The target is a pyrroloquinoline quinone biosynthesis protein from bacteria, and the binder is an antibody Fv with a heavy and a light variable domain. Residues are numbered sequentially along each chain.

Target sequence: MKRNSDFMLRDIAGEVVLVPTGQATQQFNGLITLNEVAAFIWKNLDEAGTREQLVKMILDEFEVDQKTAEADVDGFINALKEHDMIVE

Starting binder, heavy and light: VH: DVKLVESGGGLVKLGGSLKLSCAASGFTFDDYQMSWVRQTPEKRLELVATISNRGLIKYHPDTMKGRFTISRDNAKNTLYLQMSSLKSEDTALYYCARSALESLSGIQYWGQGTTLTVSS VL: DVVMTQTPLSLPVSLGDPASISCRSSQSVVHSNGETLLHWYLQKPGQSPKLLIYKVSNRASGVPDKFSGSGSGTDFTLKISRVEAEDQGVYFCSQKVHQPTTFGGGTKLEIK

Folding the sequences together gives this model.
Amino acid sequence: MKRNSDFMLRDIAGEVVLVPTGQATQQFNGLITLNEVAAFIWKNLDEAGTREQLVKMILDEFEVDQKTAEADVDGFINALKEHDMIVE
Amino acid sequence: DVKLVESGGGLVKLGGSLKLSCAASGFTFDDYQMSWVRQTPEKRLELVATISNRGLIKYHPDTMKGRFTISRDNAKNTLYLQMSSLKSEDTALYYCARSALESLSGIQYWGQGTTLTVSS
Amino acid sequence: DVVMTQTPLSLPVSLGDPASISCRSSQSVVHSNGETLLHWYLQKPGQSPKLLIYKVSNRASGVPDKFSGSGSGTDFTLKISRVEAEDQGVYFCSQKVHQPTTFGGGTKLEIK
């Protein structure tokens, strides 16, 4: 899986956001805000490529247990799929 | 029984601030995407904000950006809406809304709403 | 934003007669996963909205089979085979493909 290149990560006034660009601007209006864990997942999504690698990266970066890391990855990836923010 | 109880509405002056709360019970709160939806005096329904089941991603329409912030406390089974810089057009009945488990299937449960009135 | 246009705005119906409500979207509401994310809600007098039909034609839990949905692309229809007093209220269509989610202006159904 890879990030949809029509969404760019930006830091605006201390908020981490995904900004639609290109064709995404025609079908997406509004502000998408990410927390720290979500921003980390997004930044590493292309390099990781898989759920298992994302979970591994989360466990290495944050003080969380396996179940919490899996739930965060699964919930976030689901949300990205619903909004066409990732490409298989 | 799924139960969503909104509170915190009231009369607020232009430019004022207010925080809405929604107490949820009868389901596993952190399995579900939650939203705030408002019904204007003209009876139109408008999405105000959406938050993912674990709070990692939030969405606000352009008309709400910078003024409204959705949040949740999954330990307390509570959804919040922080509102600031209130305008007369923000006068509405605000519903707490729970999506179906598959959120693309729409909003499955709505609370009874809490009324916000913005006066000059 | 995607505009959802409902017709008629007001629908007086004789008891026992069929009813039909139209919803048109300003853009396709077919998601990239191939599903059409067009939903119907009913708001009875003095109540909150309630999910009636999801994804064009699927009845929500507890919804009688006199309610049926159809349509594709941008044109959708909700049908009620035999209208009863408890069917009175405002019917809203909604799309969930484009952000923000948007709602139609409503169709008020009442017994004449």
């Amino acid at each position: 899986m890879k990030r949809n290149s029509d969404f760019m990560l930006r830091d605006i006034a201390g908020e981490v956001v995904l900004v639609p660009t290109g064709q995404a601007t025609q079908q997406f209006n509004g502000l998408i805000t990410l927390n720290e864990v979500a921003a980390f997942i997004w930044k590493n999504l292309d390099e990781a490529g898989t759920r298992e690698q994302l979970v591994k990266m989360i466990l290495d970066e944050f003080e969380v247990d396996q179940k919490t890391a899996e739930a965060d990855v699964d919930g976030f990836i689901n949300a990205l799929k619903e909004h066409d923010m990732i490409v298989e | 029984d799924v139960k969503l109880v909104e509170s915190g509405g009231g009369l607020v002056k232009l430019g004022g601030s207010l925080k809405l709360s929604c107490a949820a019970s009868g389901f596993t709160f952190d399995d579900y995407q939650m939203s705030w939806v408002r019904q204007t005096p003209e009876k139109r329904l408008e999405l105000v904000a959406t938050i993912s089941n674990r709070g990692l991603i939030k969405y606000h329409p352009d008309t709400m950006k910078g003024r409204f912030t959705i949040s949740r406390d999954n330990a307390k089974n509570t959804l919040y809406l922080q509102m600031s810089s209130l305008k007369s057009e923000d006068t509405a009945l605000y519903y707490c809304a729970r999506s179906a488990l598959e959120s693309l299937s729409g909003i499955q449960y709505w609370g009874q709403g809490t009324t916000l009135t913005v006066s000059s | 934003d995607v505009v959802m246009t409902q017709t008629p705005l007001s629908l007086p119906v004789s008891l026992g007669d069929p009813a039909s409500i139209s919803c048109r979207s300003s853009q396709s509401v077919v998601h990239s996963n191939g599903e059409t994310l067009l939903h119907w809600y009913l708001q009875k007098p003095g109540q909150s909205p309630k999910l009636l039909i999801y994804k064009v034609s699927n009845r929500a839990s507890g919804v009688p089979d006199k309610f049926s949905g159809s349509g594709s692309g941008t044109d959708f229809t909700l049908k009620i085979s035999r209208v009863e007093a408890e069917d009175q209220g405002v019917y809203f269509c909604s799309q969930k493909v484009h952000q923000p989610t948007t709602f139609g202006g409503g169709t008020k159904l009442e017994i004449k």

The structures here are models, and every statement about binding rests on computed interface scores, not on laboratory measurements.

## Variant 1: heavy Gln33Lys, heavy Leu56Phe

The starting design was the first template, the design each new variant is built on and compared with. Heavy Gln33, in CDR-H1, only grazed the target's Glu82. Heavy Leu56, in CDR-H2, packed against the target's Asn35, Ala38, Asp72 and Phe76, while its backbone hydrogen-bonded with the backbone of Asn35.

Predicted affinity was lower, so the template did not change. Lys33 did form a salt bridge with Glu82, and Phe56 kept the old contacts and added Val37. Elsewhere, heavy Ile57 exchanged Ile32 for Ala79, and light His98 lost its packing on Gln27. The new contacts don't explain the drop; possibly the bulky, rigid Phe ring fitted less well.

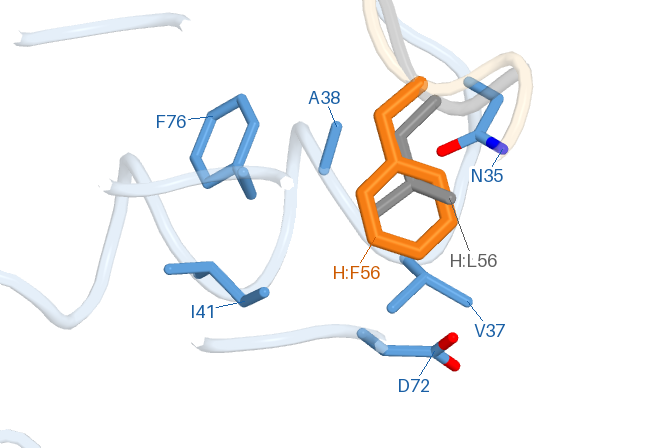
Heavy Leu56Phe beside the target's Asn35, Val37, Ala38, Ile41, Asp72 and Phe76, with the old side chain in gray, the new one in orange and target residues in blue. Dashes in these pictures mark polar contacts in a single prediction; only those that persist from model to model count as bonds in the text.

## Variant 2: heavy Arg54Met, light Ser32Glu

Heavy Arg54, in CDR-H2, packed on the target's Ala71 and Asp72 and formed a salt bridge with Asp72. Light Ser32, in CDR-L1, hydrogen-bonded to the target's Asp84.

This variant also had a lower predicted affinity, and the template was kept. Met54 still packed on Ala71 and Asp72, but the salt bridge was gone, and Glu32 merely brushed Asp84. Loss of the positive charge facing Asp72 is a likely contributor, though the two substitutions were not separated.

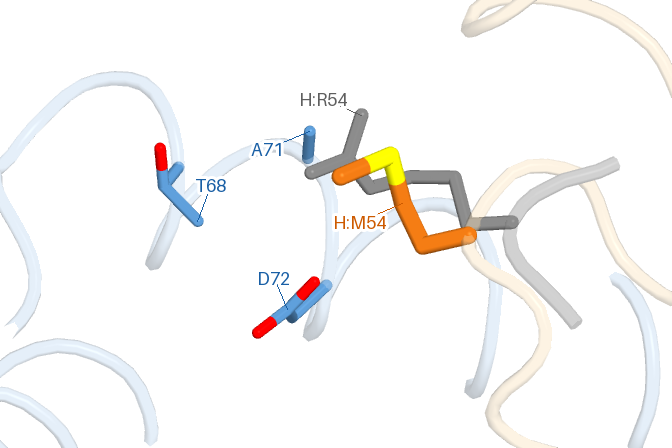
Heavy Arg54Met near the target's Thr68, Ala71 and Asp72.

## Variant 3: heavy Leu56Val, light His31Arg

Heavy Leu56 was substituted again, this time with a smaller residue. Light His31, in CDR-L1, used its side chain to hydrogen-bond to the backbone of the target's Glu82.

Predicted affinity was much lower, and the template stood. The variant could not be modelled in a reliable pose, so its new contacts cannot be described. Val is shorter than Leu and may have filled the space near Ala38 and Phe76 poorly, but Arg31 could equally be responsible.

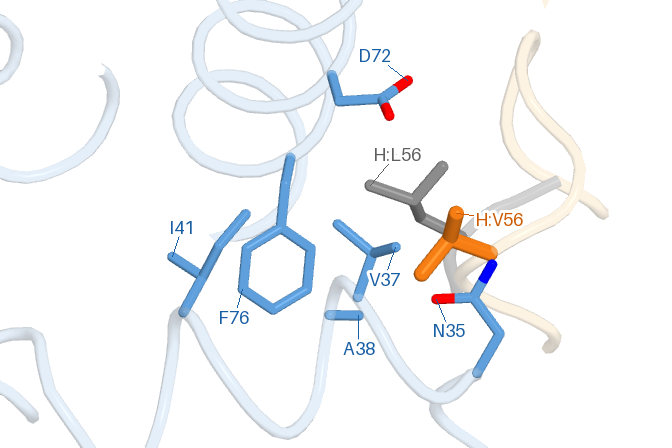
Heavy Leu56Val laid onto the earlier design's pose, near the target's Asn35, Val37, Ala38, Ile41, Asp72 and Phe76.

## Variant 4: heavy Leu56Met, heavy Glu102Ser

Position 56 changed once more, from the same Leu and its same contacts. Heavy Glu102, in CDR-H3, had no steady contact with the target.

Here predicted affinity was higher, and this variant became the template, carrying both Met56 and Ser102 forward. Met56 kept the backbone hydrogen bond and the packing of Leu56 and added Val37. Ser102 just reached Glu82, and the backbone of neighboring heavy Ser103 gained a hydrogen bond to Glu82. Heavy Ile57 also picked up Met85, while light His98 lost its packing on Gln27. Met's long, flexible side chain may suit this nonpolar patch, but the gain belongs to the pair.

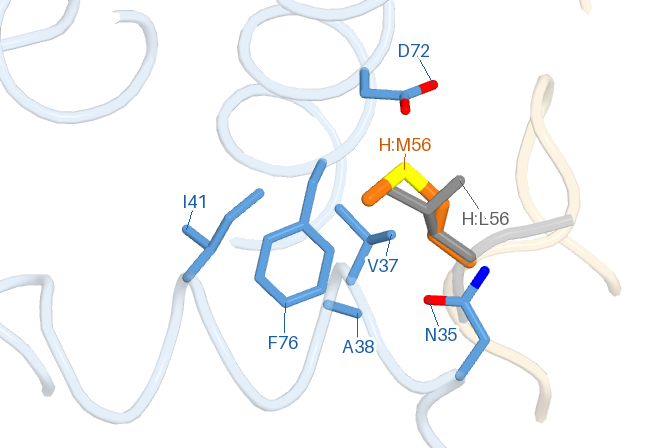
Heavy Leu56Met near the target's Asn35, Val37, Ala38, Ile41, Asp72 and Phe76.

## Variant 5: heavy Ile57Leu, light His98Tyr

Heavy Ile57, in CDR-H2, packed on the target's Ile32, Leu34 and Met85. Light His98, in CDR-L3, lightly touched Gln26 and Gln27.

Predicted affinity rose again, and both substitutions entered the template. Leu57 held the earlier contacts and also packed on Phe76 and His83, while Tyr98 settled against Gln27. Leu is the same size as Ile but branches further along its chain, which may have let it reach more of the target. How much each substitution contributed is unknown.

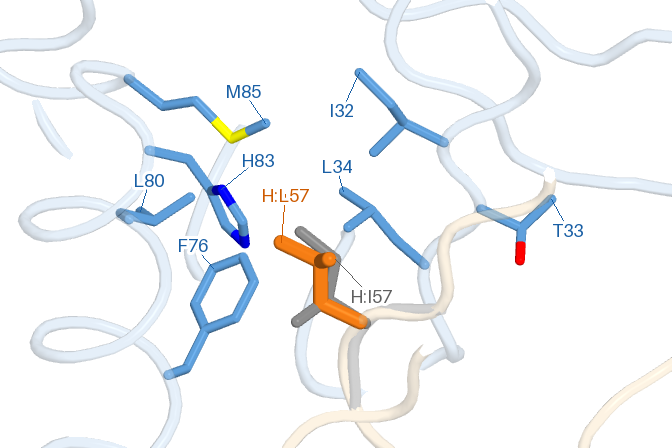
Heavy Ile57Leu near the target's Ile32, Thr33, Leu34, Phe76, Leu80, His83 and Met85.

## Variant 6: heavy Leu57Phe, heavy Ser103Ile

Leu57 now packed on Ile32, Leu34, Phe76, His83 and Met85. Heavy Ser103, in CDR-H3, hydrogen-bonded to the target's Glu82 through both its backbone and its side chain.

The predicted affinity was far lower, leaving the template as it was. Phe57 gained Leu80 but lost Leu34. Ile103 packed on Glu82 without either hydrogen bond, and heavy Arg54 lost its packing on Asp72. A greasy Ile side chain cannot hydrogen-bond to an acidic residue, which probably hurt, although Phe57 may share the blame.

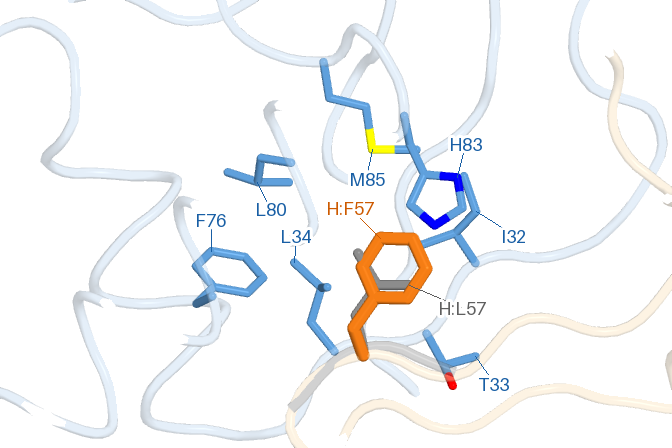
Heavy Leu57Phe near the target's Ile32, Thr33, Leu34, Phe76, Leu80, His83 and Met85.

## Variant 7: heavy Gly55Gln, heavy Leu57Thr

Heavy Gly55, in CDR-H2, only skimmed the target's Asn35. Leu57 had the broad nonpolar packing already described.

Predicted affinity fell by a large margin, and the template was retained. Gln55 did no more than Gly55 had, and Thr57 kept only Ile32 and Phe76. Heavy Tyr59 gained Ile32, but Arg54 lost its packing on Asp72, Met56 its packing on Asn35, and Ser103 its backbone hydrogen bond. Thr is smaller and more polar than Leu, a plausible handicap in this nonpolar setting, though Gln55 was changed alongside it.

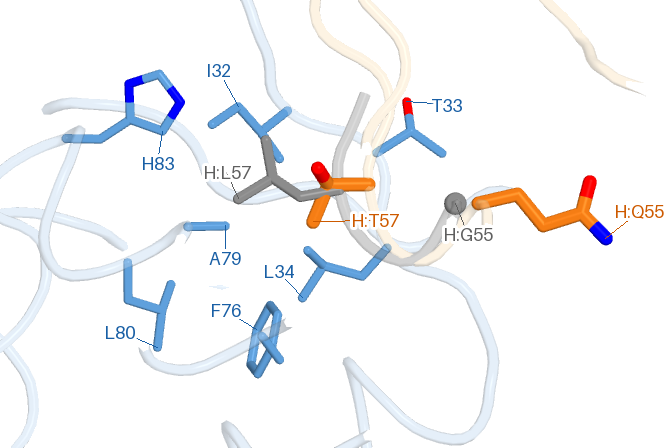
Heavy Leu57Thr and Gly55Gln near the target's Ile32, Thr33, Leu34, Phe76, Ala79, Leu80 and His83.

## Variant 8: heavy Lys58Ala, light Gln99Met

Heavy Lys58, in CDR-H2, met the target through a backbone-to-backbone hydrogen bond with Thr33. Light Gln99, in CDR-L3, made similar backbone bonds with Gln27 and Asn29 and packed on Phe28.

Predicted affinity was essentially unchanged, and the template was not replaced. All those backbone bonds survived. Met99 added packing on His83, heavy Asp62 gained a backbone hydrogen bond with Asn29, and Leu57 lost His83. The likely reason for the small effect is that the backbone, rather than the side chain, does most of the work at both positions.

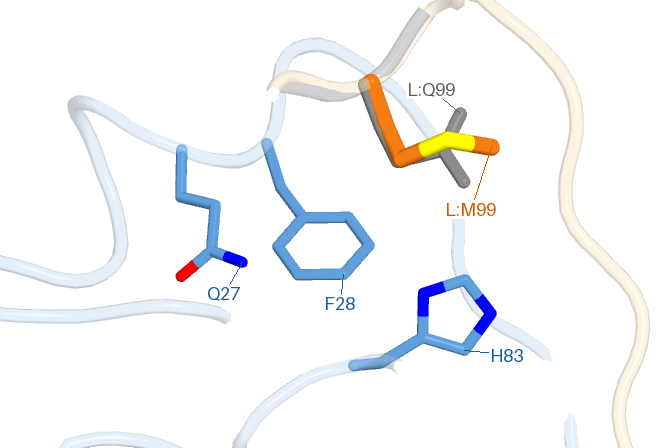
Light Gln99Met near the target's Gln27, Phe28 and His83.

## Variant 9: heavy Ser52Ala, heavy Gly55Arg

Both residues lie in CDR-H2 and had only marginal contacts, Ser52 with the target's Ala79 and Gly55 with Asn35.

Predicted affinity was much lower, and the template held. Ala52 and Arg55 made the same faint contacts as before, so the contacts don't account for the result. Arg is far larger than Gly and may have disturbed the loop, but that is a guess.

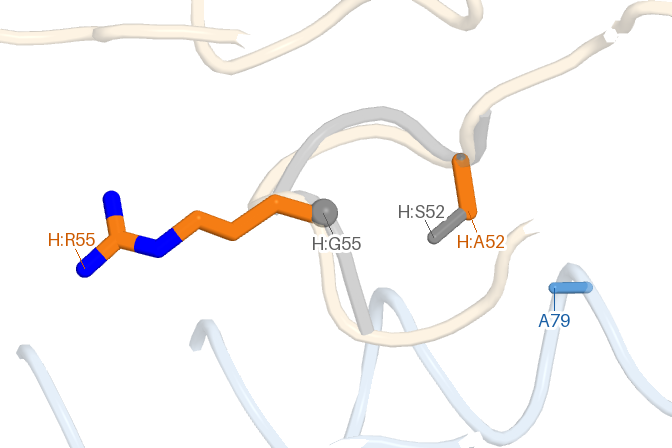
Heavy Ser52Ala and Gly55Arg, with the target's Ala79.

## Variant 10: heavy Arg54Tyr, light Pro100Asn

Arg54 still had its salt bridge with Asp72 and its packing on Ala71 and Asp72. Light Pro100, in CDR-L3, barely met the target's Asn29.

The result was a far lower predicted affinity, with no change of template. Tyr54 packed on Ala71 and Gly75, and Asn100 just touched Phe28. Heavy Gln33 gained a hydrogen bond to His83, and Asp62 one with the backbone of Asn29. Light Asp1 switched its bond from the side chain of Asn29 to the backbone. Leu57 lost His83, and Gln99 lost its bond with Gln27. Tyr carries no positive charge to pair with Asp72, which probably mattered.

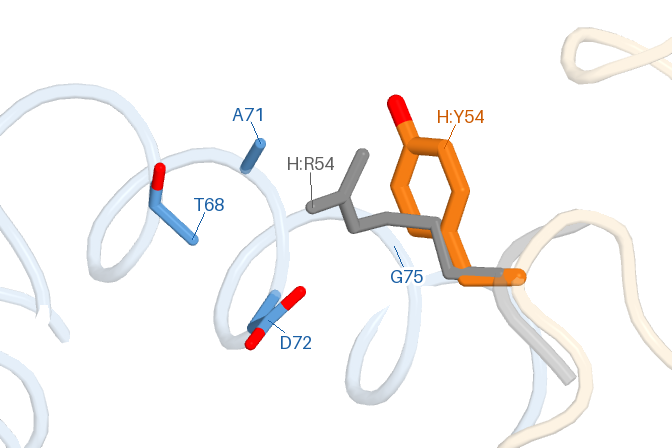
Heavy Arg54Tyr near the target's Thr68, Ala71, Asp72 and Gly75.

## Variant 11: heavy Leu57Pro, heavy Tyr59Asp

Leu57 had its usual packing. Heavy Tyr59, also in CDR-H2, packed on the target's Phe28, Asn29 and Gly30, and its side chain hydrogen-bonded to the backbone of Asn29.

Predicted affinity was drastically lower, and the template remained. No trustworthy pose emerged, so new contacts can't be listed. Replacing a large aromatic ring with a small, charged Asp would be expected to cost packing, and Pro57 may have done harm too.

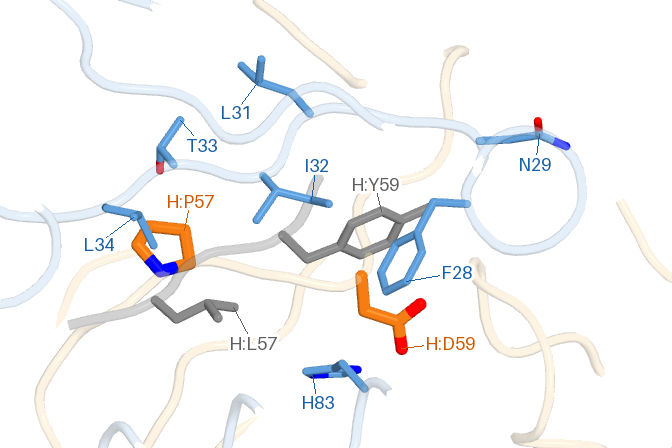
Heavy Leu57Pro and Tyr59Asp laid onto the earlier design's pose, near the target's Phe28, Asn29, Leu31, Ile32, Thr33, Leu34 and His83.

## Variant 12: heavy Arg54Tyr, light Ser32Asp

Arg54Tyr was tried again with a different partner. Light Ser32 still hydrogen-bonded to the target's Asp84.

Again the predicted affinity was far lower, and the template was unchanged. Tyr54 packed on Ala71 alone, without the salt bridge, and Asp32 sat close to Asp84. Two negative charges side by side should repel, adding to whatever the loss of Arg54 cost.

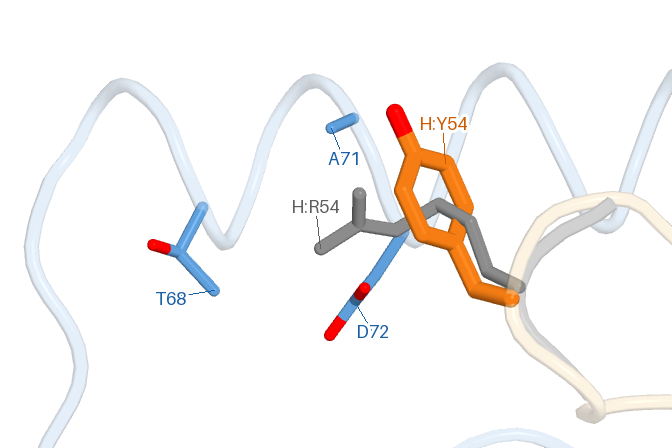
Heavy Arg54Tyr near the target's Thr68, Ala71 and Asp72.

## Variant 13: heavy Arg54Leu, heavy Ser103Tyr

Arg54 had the same contacts as before, and Ser103 made its backbone and side-chain hydrogen bonds to Glu82.

Predicted affinity was lower, though not drastically, and the template stayed. Leu54 packed only on Ala71. Tyr103 retained the backbone bond to Glu82, lost the side-chain one and packed on His83, while Leu57 lost His83. The missing charge opposite Asp72 is again a reasonable suspect.

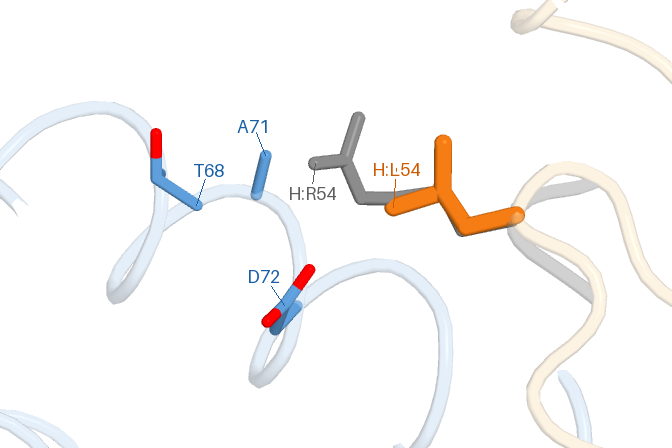
Heavy Arg54Leu near the target's Thr68, Ala71 and Asp72.

## Variant 14: heavy Met56Leu, heavy Leu57Phe

This variant returned position 56 to its original Leu and put Phe at 57. Met56 packed on Asn35, Val37, Ala38, Asp72 and Phe76, and Leu57 had its usual neighbors.

Predicted affinity dropped sharply, so the template kept Met56 and Leu57. Leu56 lost Val37 but preserved the backbone bond with Asn35. Phe57 gained Ala79 and Leu80 and lost Leu34, and Ser103 lost its backbone bond to Glu82. Phe's bulk may fit poorly at 57, even with added contacts.

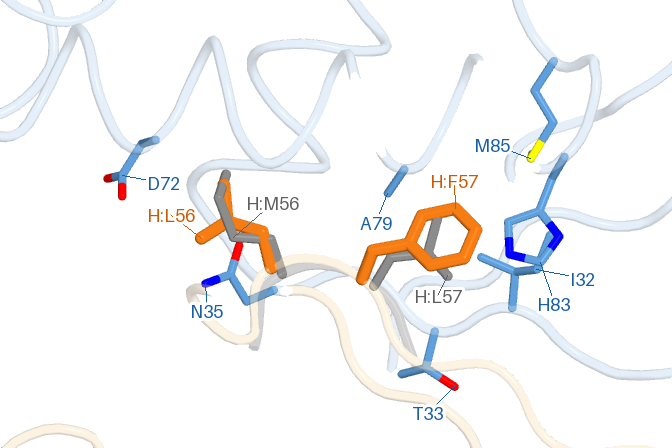
Heavy Met56Leu and Leu57Phe near the target's Ile32, Thr33, Asn35, Asp72, Ala79, His83 and Met85.

## Variant 15: heavy Arg54Asn, light His31Ala

Arg54 still paired with Asp72. Light His31 hydrogen-bonded to the backbone of Glu82 and packed on the target's Asp84.

Predicted affinity was far lower, and the template was not displaced. Asn54 only grazed Ala71, Asp72, Gly75 and Phe76, and Ala31 had no steady contact. Asn is shorter than Arg and uncharged, so it could not replace the salt bridge; losing His31 may have added to the damage.

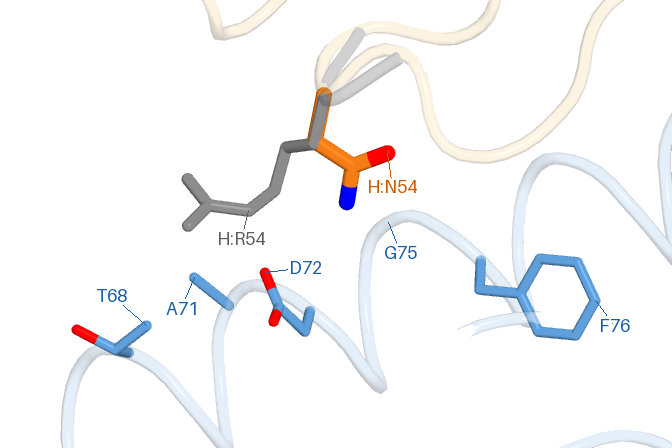
Heavy Arg54Asn near the target's Thr68, Ala71, Asp72, Gly75 and Phe76.

## The final design

The best design overall was variant 5, with heavy Leu56Met, Ile57Leu and Glu102Ser and light His98Tyr. Its predicted affinity was far higher than that of the starting design.

Final binder, heavy and light: VH: DVKLVESGGGLVKLGGSLKLSCAASGFTFDDYQMSWVRQTPEKRLELVATISNRGMLKYHPDTMKGRFTISRDNAKNTLYLQMSSLKSEDTALYYCARSALSSLSGIQYWGQGTTLTVSS VL: DVVMTQTPLSLPVSLGDPASISCRSSQSVVHSNGETLLHWYLQKPGQSPKLLIYKVSNRASGVPDKFSGSGSGTDFTLKISRVEAEDQGVYFCSQKVYQPTTFGGGTKLEIK

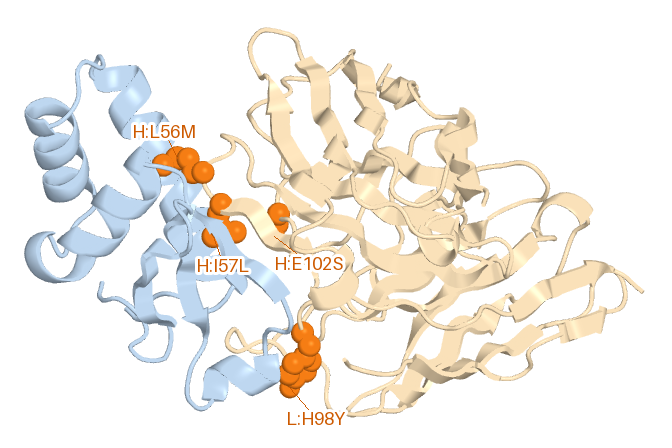
The whole final complex, with the target in pale blue, the binder in pale orange and the side chains that differ from the start as orange spheres.

## What this target wants from a binder

The predictions favor a heavy-chain CDR-H2 that carries much of the interface. At 54 they favor Arg, whose positive charge pairs with the target's Asp72: Met, Leu, Tyr and Asn all scored lower, though always alongside a second substitution. At 56 and 57 they favor flexible, nonpolar side chains of medium size, Met and then Leu. Phe did poorly at both positions, as did Val at 56 and Thr or Pro at 57, so adding contacts is not enough. Gly55 is best left alone, and Tyr59 is worth keeping for its aromatic packing and hydrogen bond, although neither was tested by itself.

Around the target's acidic Glu82 and Asp84, small polar groups look suitable: heavy Ser103, light Ser32 and light His31. Negative charge at light 32 is best avoided, and Ser in place of Glu at heavy 102 may have helped for a similar reason. Light Tyr98 offers a ring to pack on Gln27. Heavy 58 and light 99 seem more tolerant, since their backbones make the key bonds.